# A nanobody against a Nitrosomonas avidin family protein

The target was an avidin family protein from Nitrosomonas, with this sequence: MSTDFTNWQIFQSNEDVLIIHSTLNGDQLTGTVVTDDEELVGQLNGSVTGTGFGSIADFKIFWDDGSVGSYLGTLDHDIRLVGITFSVDDPVTQETFVSS

Here is the starting nanobody, numbered sequentially along its chain: QVQLVETGGGLVQPGGSLRLSCTASGFTFSDFAMRWVRQAPGKGLEWLSGITASGEYTTYADSVKGRFTISRDNAKNTLYLQMNSLQPDDTAVYFCAASEPSGPAFRRRKPIREYWGQGTQVTVSS

In silico complex, binder last:
């Protein structure tokens, strides 16, 4: 299923799941995020540059505990976002992610 | 032994300002994300603001954006909240809290460690 950046999810290699409600206005991506266990809420801000396959997404999620996750990925041929994520306070410890 | 101690609360008139401080000991302060939370009389906890371990990024609840400024001084192990344009609805006990800096990506691999201060009372009244 392709990602439309309105109501979507991110699945991380550490088994965390993020539920995202966002708006893509031009290249600007903004929204709200909650973990699937509903214990953390965050605000998403960043960009999606390009259209369709090969587009680049670069955004951060600003969590209400003060932490910030960075996300960098590309849309694959199925229009799914695939990339890496890490905390800005610990960038050497990275996870992979995929959208649905 | 971990300790977070809030100071700077008190009584202030509407429109006034206060600066809260939260001094940390017993852990490596510069490794932890920090936040301010308040509890008004008879209400639940309301998240106000957060700041990354390095201080590079800050976030604010809509209710305080533009009036409150979070900051930290990692050399002094101290978190601050500058509160301006205070109104009666800001009356609450204000708490600082520290969170392990693993972010949401690492919650399942590592338990989240949280530390809380005792709170400081802020009263806004004419």
């Amino acid at each position: 299923m392709s990602t439309d950046f309105t109501n979507w999810q991110i699945f991380q290699s550490n088994e965390d799941v993020l539920i995202i409600h966002s708006t893509l206005n031009g290249d600007q991506l903004t929204g709200t995020v909650v973990t699937d266990d509903e214990e953390l809420v965050g605000q998403l801000n960043g960009s999606v540059t390009g259209t369709g396959f090969g587009s680049i997404a670069d955004f951060k999620i600003f969590w209400d505990d003060g932490s910030v996750g960075s996300y960098l990925g590309t849309l694959d041929h199925d229009i799914r976002l695939v990339g890496i994520t890490f905390s800005v306070d610990d960038p050497v410890t990275q996870e992979t992610f995929v959208s649905s | 032994q971990v300790q977070l101690v809030e100071t700077g609360g008190g009584l202030v008139q509407p429109g006034g300002s206060l600066r809260l401080s939260c001094t940390a000991s017993g852990f490596t302060f510069s490794d932890f994300a920090m936040r301010w939370v308040r509890q008004a009389p008879g209400k639940g906890l309301e998240w106000l603001s957060g700041i990354t371990a390095s201080g590079e990024y800050t976030t604010y609840a809509d209710s305080v954006k533009g009036r409150f400024t979070i900051s930290r001084d990692n050399a002094k192990n101290t978190l601050y909240l500058q509160m301006n344009s205070l109104q009666p609805d800001d009356t609450a006990v204000y708490f600082c809290a520290a969170s392990e800096p693993s972010g949401p990506a690492f919650r399942r691999r590592k338990p989240i460690r949280e530390y809380w201060g005792q709170g400081t009372q802020v009263t806004v009244s004419s």

Every structure and binding outcome that follows was predicted by computer rather than measured.

## Across the three binding loops

Round 1 made two replacements in the binder's CDR2, Thr52Asp+Tyr57His, and according to the structural model they decreased binding to the target. Together they added a negative charge and shrank an aromatic ring. Neither the start nor the variant could be placed reliably on the target, so no contact explained the loss. The start remained the current lead.

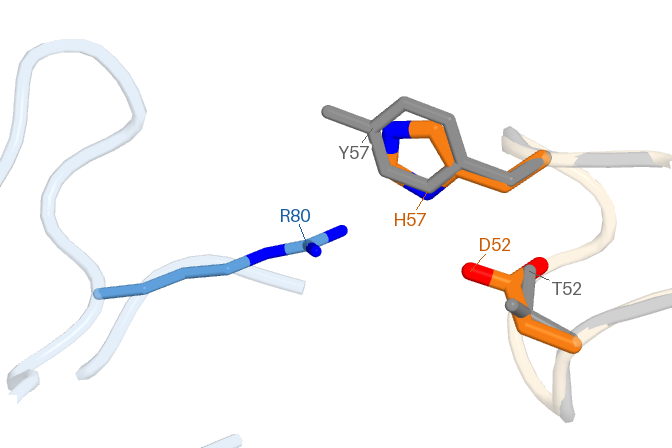
Thr52Asp+Tyr57His with target Arg80, the old binder laid onto the new pose; in close-ups, old side chains are gray, new ones orange and target residues blue. In every panel, a dashed line is a polar contact in that particular model; only those that persist from model to model count as bonds in the text.

In round 2, the Ala33Tyr variant was predicted to bind less tightly than the current lead. Here a methyl group in CDR1 became a large phenolic ring. Perhaps the position had little room to spare, although both poses were too uncertain to show a clash.

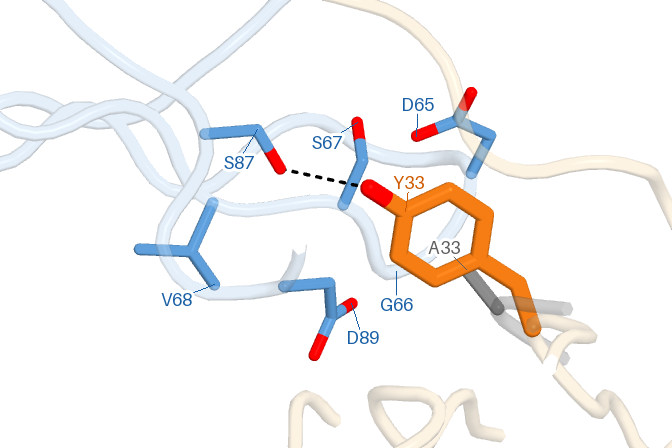
Ala33Tyr with target Asp65, Gly66, Ser67, Val68, Ser87 and Asp89.

Round 3 took us to CDR3 with Gly103Asn+Phe106Tyr, and the predicted outcome was a less stable complex. Asparagine restricts a backbone more than glycine does, and tyrosine adds a hydroxyl to a nonpolar ring. Without a dependable pose, the cost could not be traced to either.

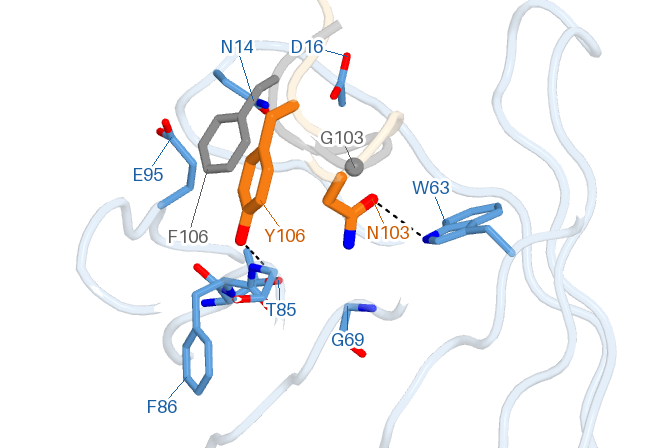
Gly103Asn+Phe106Tyr with target residues including Asn14, Trp63, Phe86, Ser87 and Glu95.

Round 4 tried Thr59Asp, which the model said decreased binding. This CDR2 position lost a branched, neutral side chain and gained a carboxylate. The missing methyl group or the new charge may have mattered, but the modelled geometry was too doubtful to tell.

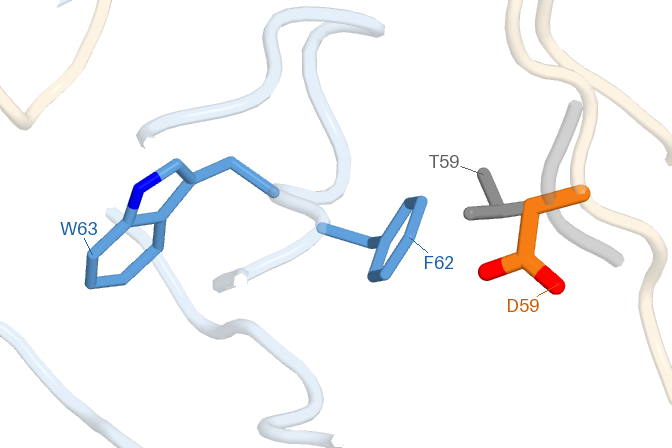
Thr59Asp with target Phe62 and Trp63.

In round 5, the complex with the Met34Phe+Tyr57Ser variant was computed to be looser than that of the current lead. The binder gained a rigid ring in CDR1, at a position that usually points into a nanobody's core, and lost one in CDR2. No trustworthy contacts separated the two effects.

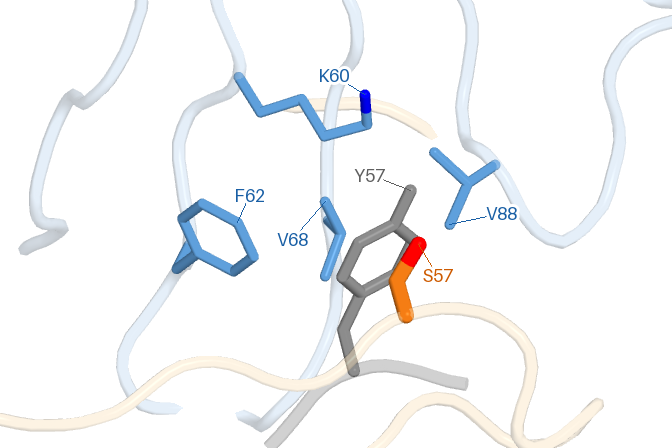
Tyr57Ser with target Lys60, Phe62, Val68 and Val88.

Round 6 tested Tyr57Ile alone, and its modelled effect was to destabilize the complex. The pose remained unresolved, but notice that histidine, serine and isoleucine had now all appeared here in losing variants. Only isoleucine was tested by itself, and it suggested that hydrophobic character could not stand in for tyrosine's broad ring and hydroxyl.

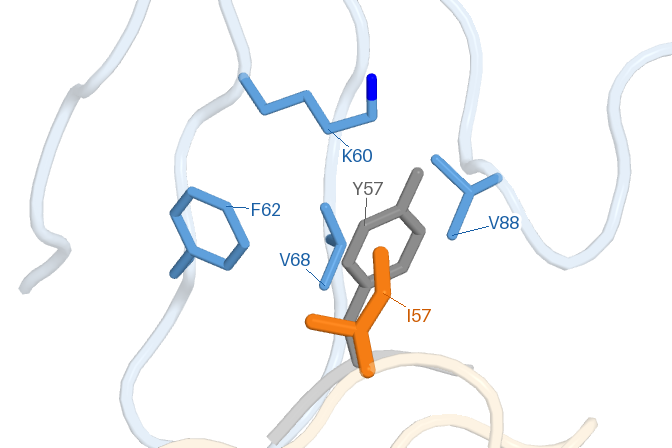
Tyr57Ile with target Lys60, Phe62, Val68 and Val88.

Round 7 brought Arg35Gly, and by the model's account binding decreased. This replacement stripped a long, positively charged side chain from the end of CDR1 and loosened the backbone. Either could have hurt, and there was no firm pose to consult. The start was still the current lead.

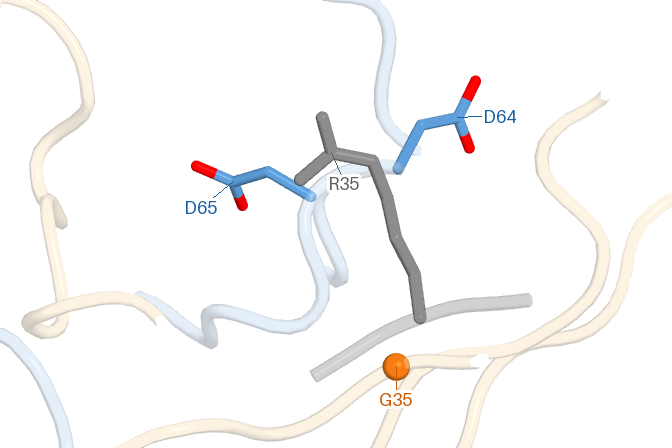
Arg35Gly with target Asp64 and Asp65.

## The base of CDR2 and the CDR3 loop

In round 8, the Gly50Asn+Pro104Arg variant was expected to hold the target less tightly than the current lead. It put an amide where CDR2 had no side chain and exchanged a rigid CDR3 proline for a flexible, positive residue. The binder's placement stayed uncertain, and so did the cause.

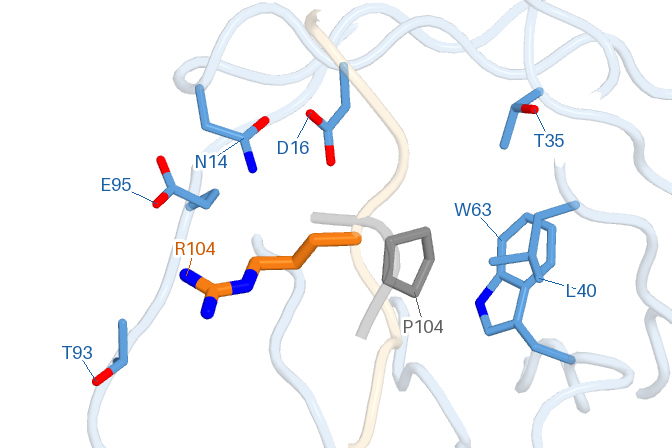
Pro104Arg with target residues including Asn14, Asp16, Trp63 and Glu95.

Round 9 paired Ile51Met+Ala105His, with a destabilized complex as the computed outcome. In CDR2, a branched hydrophobic side chain became a more flexible one, while in CDR3 a methyl group became a polar ring. There were no reliable contacts to account for the result.

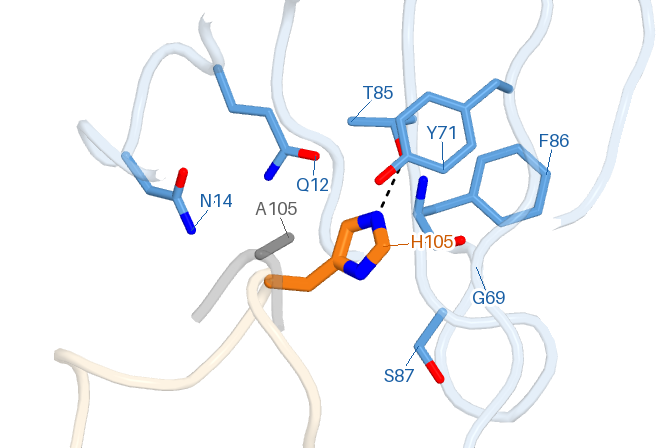
Ala105His with target residues including Gln12, Asn14, Tyr71 and Phe86.

Round 10 took Ala105His by itself, and according to the structural model it decreased binding. So the histidine was unfavorable even without the methionine. One reading is that this part of CDR3 preferred a small side chain, though no settled pose backed that up.

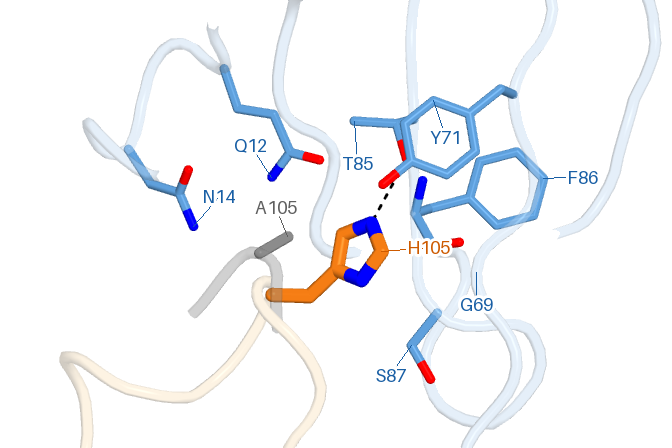
Ala105His with target residues including Gly69, Tyr71, Thr85 and Ser87.

In round 11, the Thr59Phe+Pro104Tyr variant formed a weaker predicted complex than the current lead. Both CDR2 and CDR3 gained an aromatic ring. Such rings can bury a lot of surface when they find a matching hollow, but these produced no convincing fit to interpret.

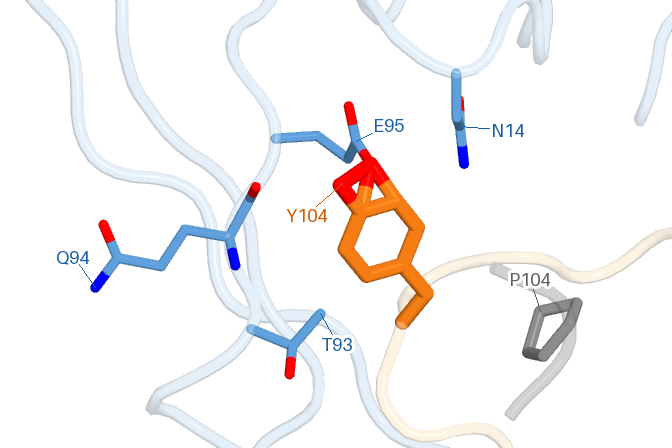
Pro104Tyr with target Asn14, Thr93, Gln94 and Glu95, the old binder laid onto the new pose.

Round 12 was Gly50Tyr+Pro104Leu, and the predicted result was a less stable complex, again without a credible pose. Binder Pro104 had now given way to arginine, tyrosine and leucine, but always beside a CDR2 replacement. That meant none of those losses could be pinned on position 104 itself.

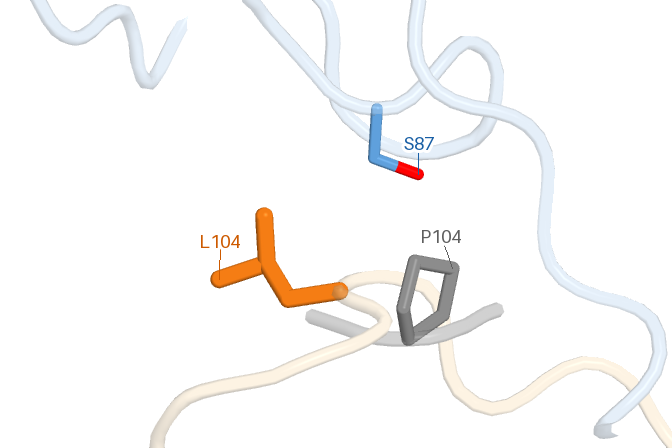
Pro104Leu with target Ser87, the old binder laid onto the new pose.

Round 13 introduced Ile51Gln+Ser99Asn, which lowered binding in the model. The first put a polar amide at a normally buried CDR2 position, and the second enlarged a small residue near the start of CDR3. Either might have disturbed loop support, but the structures could not say.

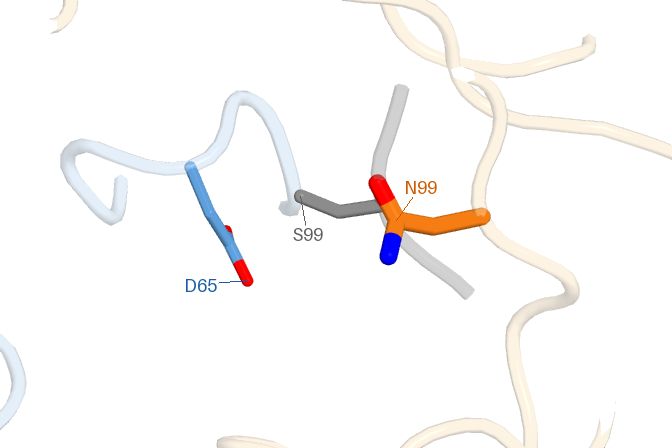
Ser99Asn with target Asp65.

In round 14, the Arg108Asn variant was predicted to bind more loosely than the current lead, which was still the start. As in round 7, the binder had lost an arginine. With no secure pose, we had only the sequence to go on: the target was rich in acidic residues, so positive charge in CDR3 plausibly suited it.

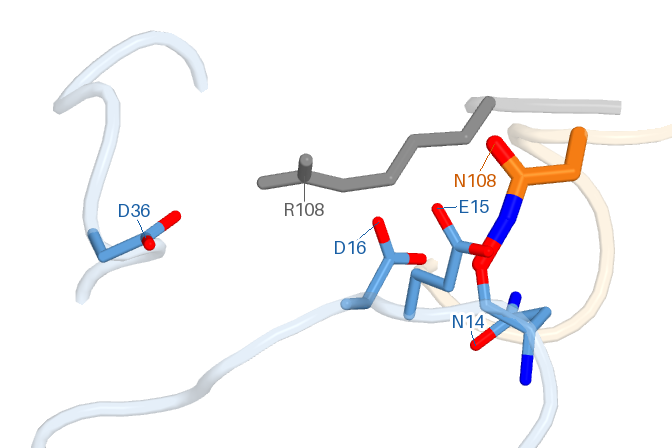
Arg108Asn with target Asn14, Glu15, Asp16 and Asp36.

Round 15 combined Pro101Ala+Pro104Ile, and the predicted outcome was a more stable complex. This variant became the current lead, and both replacements were carried forward.

Where the start had offered no reliable contacts, we now had an interface to read. Binder Ala101 rested against target Asp89, and binder Ile104 lay against target Trp63, a natural partner for a hydrophobic side chain. Proline locks the backbone and lacks an amide hydrogen, so removing both prolines may have let CDR3 take a shape that fitted the target. Because the replacements arrived together, neither could claim the credit alone.

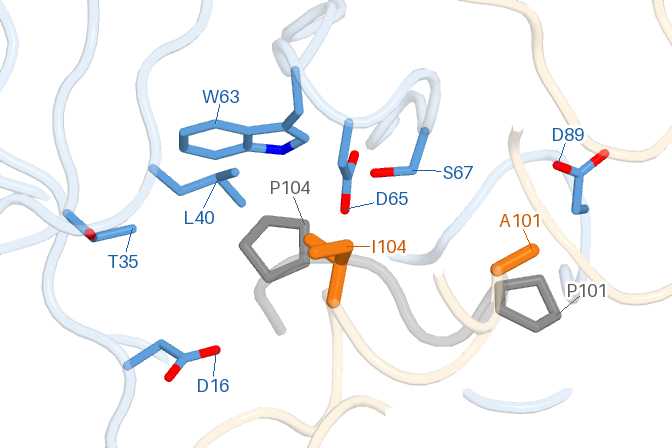
Pro101Ala+Pro104Ile with target residues including Leu40, Trp63, Ser67 and Asp89.

## The aromatic and basic stretch of CDR3

Round 16 made Phe106Glu+Arg109Gly, and according to the structural model binding fell below that of the current lead. Before the change, binder Phe106 had nestled against target Thr93 and Glu95, while binder Arg109 touched target Asn14 and formed a salt bridge with Glu95. Afterward, the binder could no longer be positioned with confidence. The likely trouble was that the pair removed a ring and a positive charge while adding an acid near an acidic target residue. Neither replacement was kept.

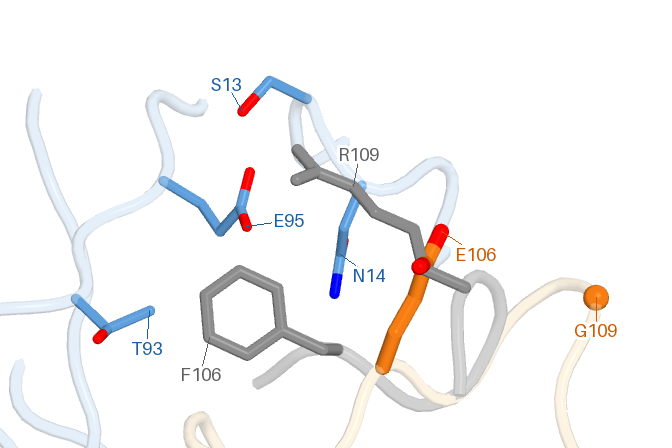
Phe106Glu+Arg109Gly with target Ser13, Asn14, Thr93 and Glu95.

In round 17, the Phe106Leu variant was computed to bind about as tightly as the current lead. The leucine leaned on target Gln12 in place of Thr93 and Glu95. Nearby, binder Arg108 lost its packing against target Glu15 and Asp16, along with its salt bridge to Asp16. The contacts did not explain why those losses cost so little, but apparently an aromatic ring was not essential at position 106. The current lead kept its phenylalanine.

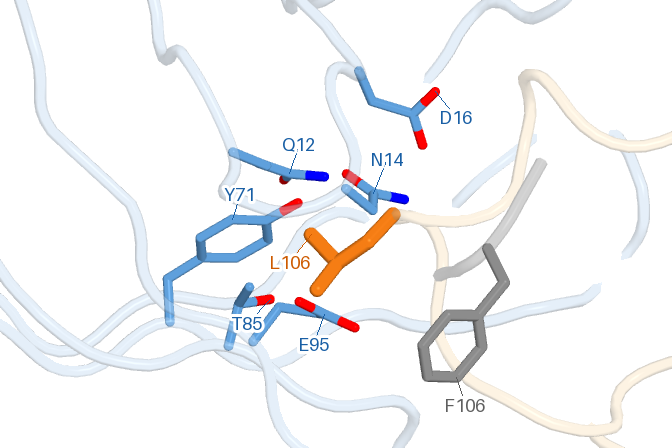
Phe106Leu with target residues including Gln12, Asp16 and Glu95, the old binder laid onto the new pose.

## Around the target's Ser87 and Asp89

Round 18 returned to CDR2 with Thr52Asn, and the predicted outcome was a far more stable complex. The replacement joined Ala101 and Ile104 in the current lead.

Binder Thr52 had made a backbone-to-backbone hydrogen bond with target Gly66 and had sat against target Val68. Asparagine kept that backbone bond and gave up the Val68 contact, instead touching target Asp89 and hydrogen bonding to it. An amide is a good donor to a carboxylate, which probably contributed to the gain, even though binder Arg109 lost its salt bridge with target Glu95. Think back to the aspartate at position 52 in round 1: it had nearly the same shape but could not donate that bond. It came with another replacement and in a different background, however, so the comparison was only suggestive.

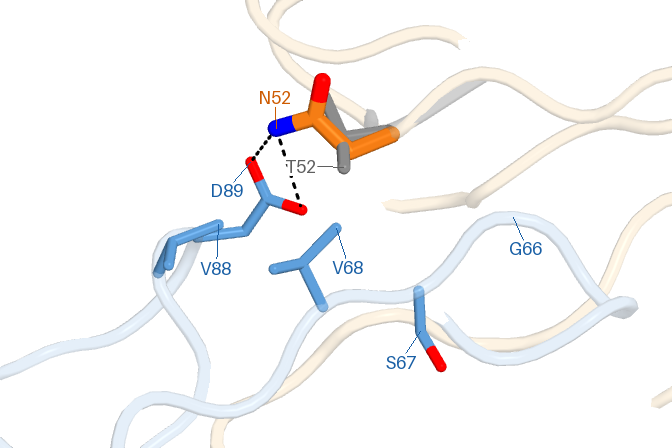
Thr52Asn with target Gly66, Ser67, Val68, Val88 and Asp89.

Round 19 tried Gly103His, which according to the model left binding essentially unaffected. The CDR3 glycine had only grazed target Ser87 and Asp90, whereas histidine settled against target Phe86 and Ser87. Perhaps the added packing was offset by lost backbone freedom or by the cost of burying a polar ring. The glycine stayed.

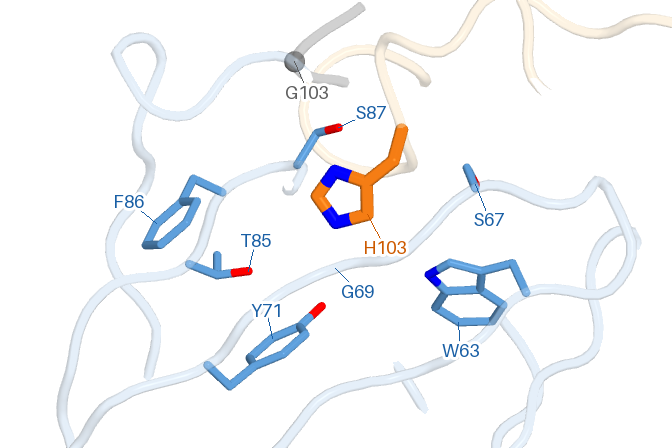
Gly103His with target residues including Trp63, Phe86 and Ser87, the old binder laid onto the new pose.

## The whole interface

The best design in the series was the Thr52Asn+Pro101Ala+Pro104Ile variant from round 18. It was predicted to bind far better than the start, and its interface was modelled with moderate confidence.

Its sequence was: QVQLVETGGGLVQPGGSLRLSCTASGFTFSDFAMRWVRQAPGKGLEWLSGINASGEYTTYADSVKGRFTISRDNAKNTLYLQMNSLQPDDTAVYFCAASEASGIAFRRRKPIREYWGQGTQVTVSS

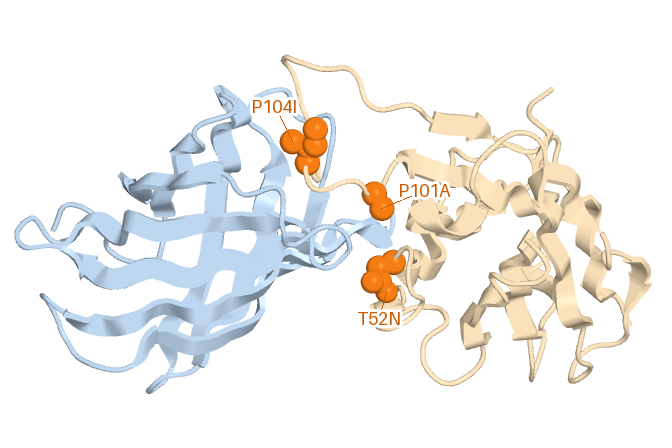
The whole final complex, with the target pale blue, the binder pale orange and the side chains that differ from the start as orange spheres.

So what did this target want from a binder? First, the predictions favored hydrogen bond donors around target Asp89. Binder Asn52 offered a neutral amide, while the backbones of binder Ala53 and Ser54 bonded to the same aspartate. Binder Ala101 also touched it and made a backbone hydrogen bond to target Ser87. That alanine was favored together with isoleucine at 104, in place of two prolines, although Ile104 was not among the final design's main contacts.

Second, they favored a broad aromatic residue with small neighbors. Binder Tyr57 spread across target Lys60, Phe62, Val68 and Val88, and binder Thr59 also met Phe62. Binder Ala33 fitted against target Gly66 and Ser67, which may explain why a tyrosine there fared poorly.

Third, they favored positive and polar groups facing the target's acids. Binder Arg35 and Ser99 lay against target Asp65, and the binder's framework Trp47 rested on target Asp64 and hydrogen bonded to its backbone. In CDR3, Arg107 formed a salt bridge with target Asp16, the backbone of Arg108 bonded to that same residue, and Arg109 touched target Asn14 and paired its charge with target Glu15.

The predictions argued against removing binder Arg35 or Arg108, putting bulky rings at 33 or 105, trading Tyr57 for isoleucine, or placing an acid at 59, all tested while the pose was still uncertain. They also disfavored an acid at 106 combined with the loss of Arg109. Leucine at 106 and histidine at 103 were tolerated without gain. The clearest preference tied to a single residue was for asparagine at binder position 52, facing the target's Asp89.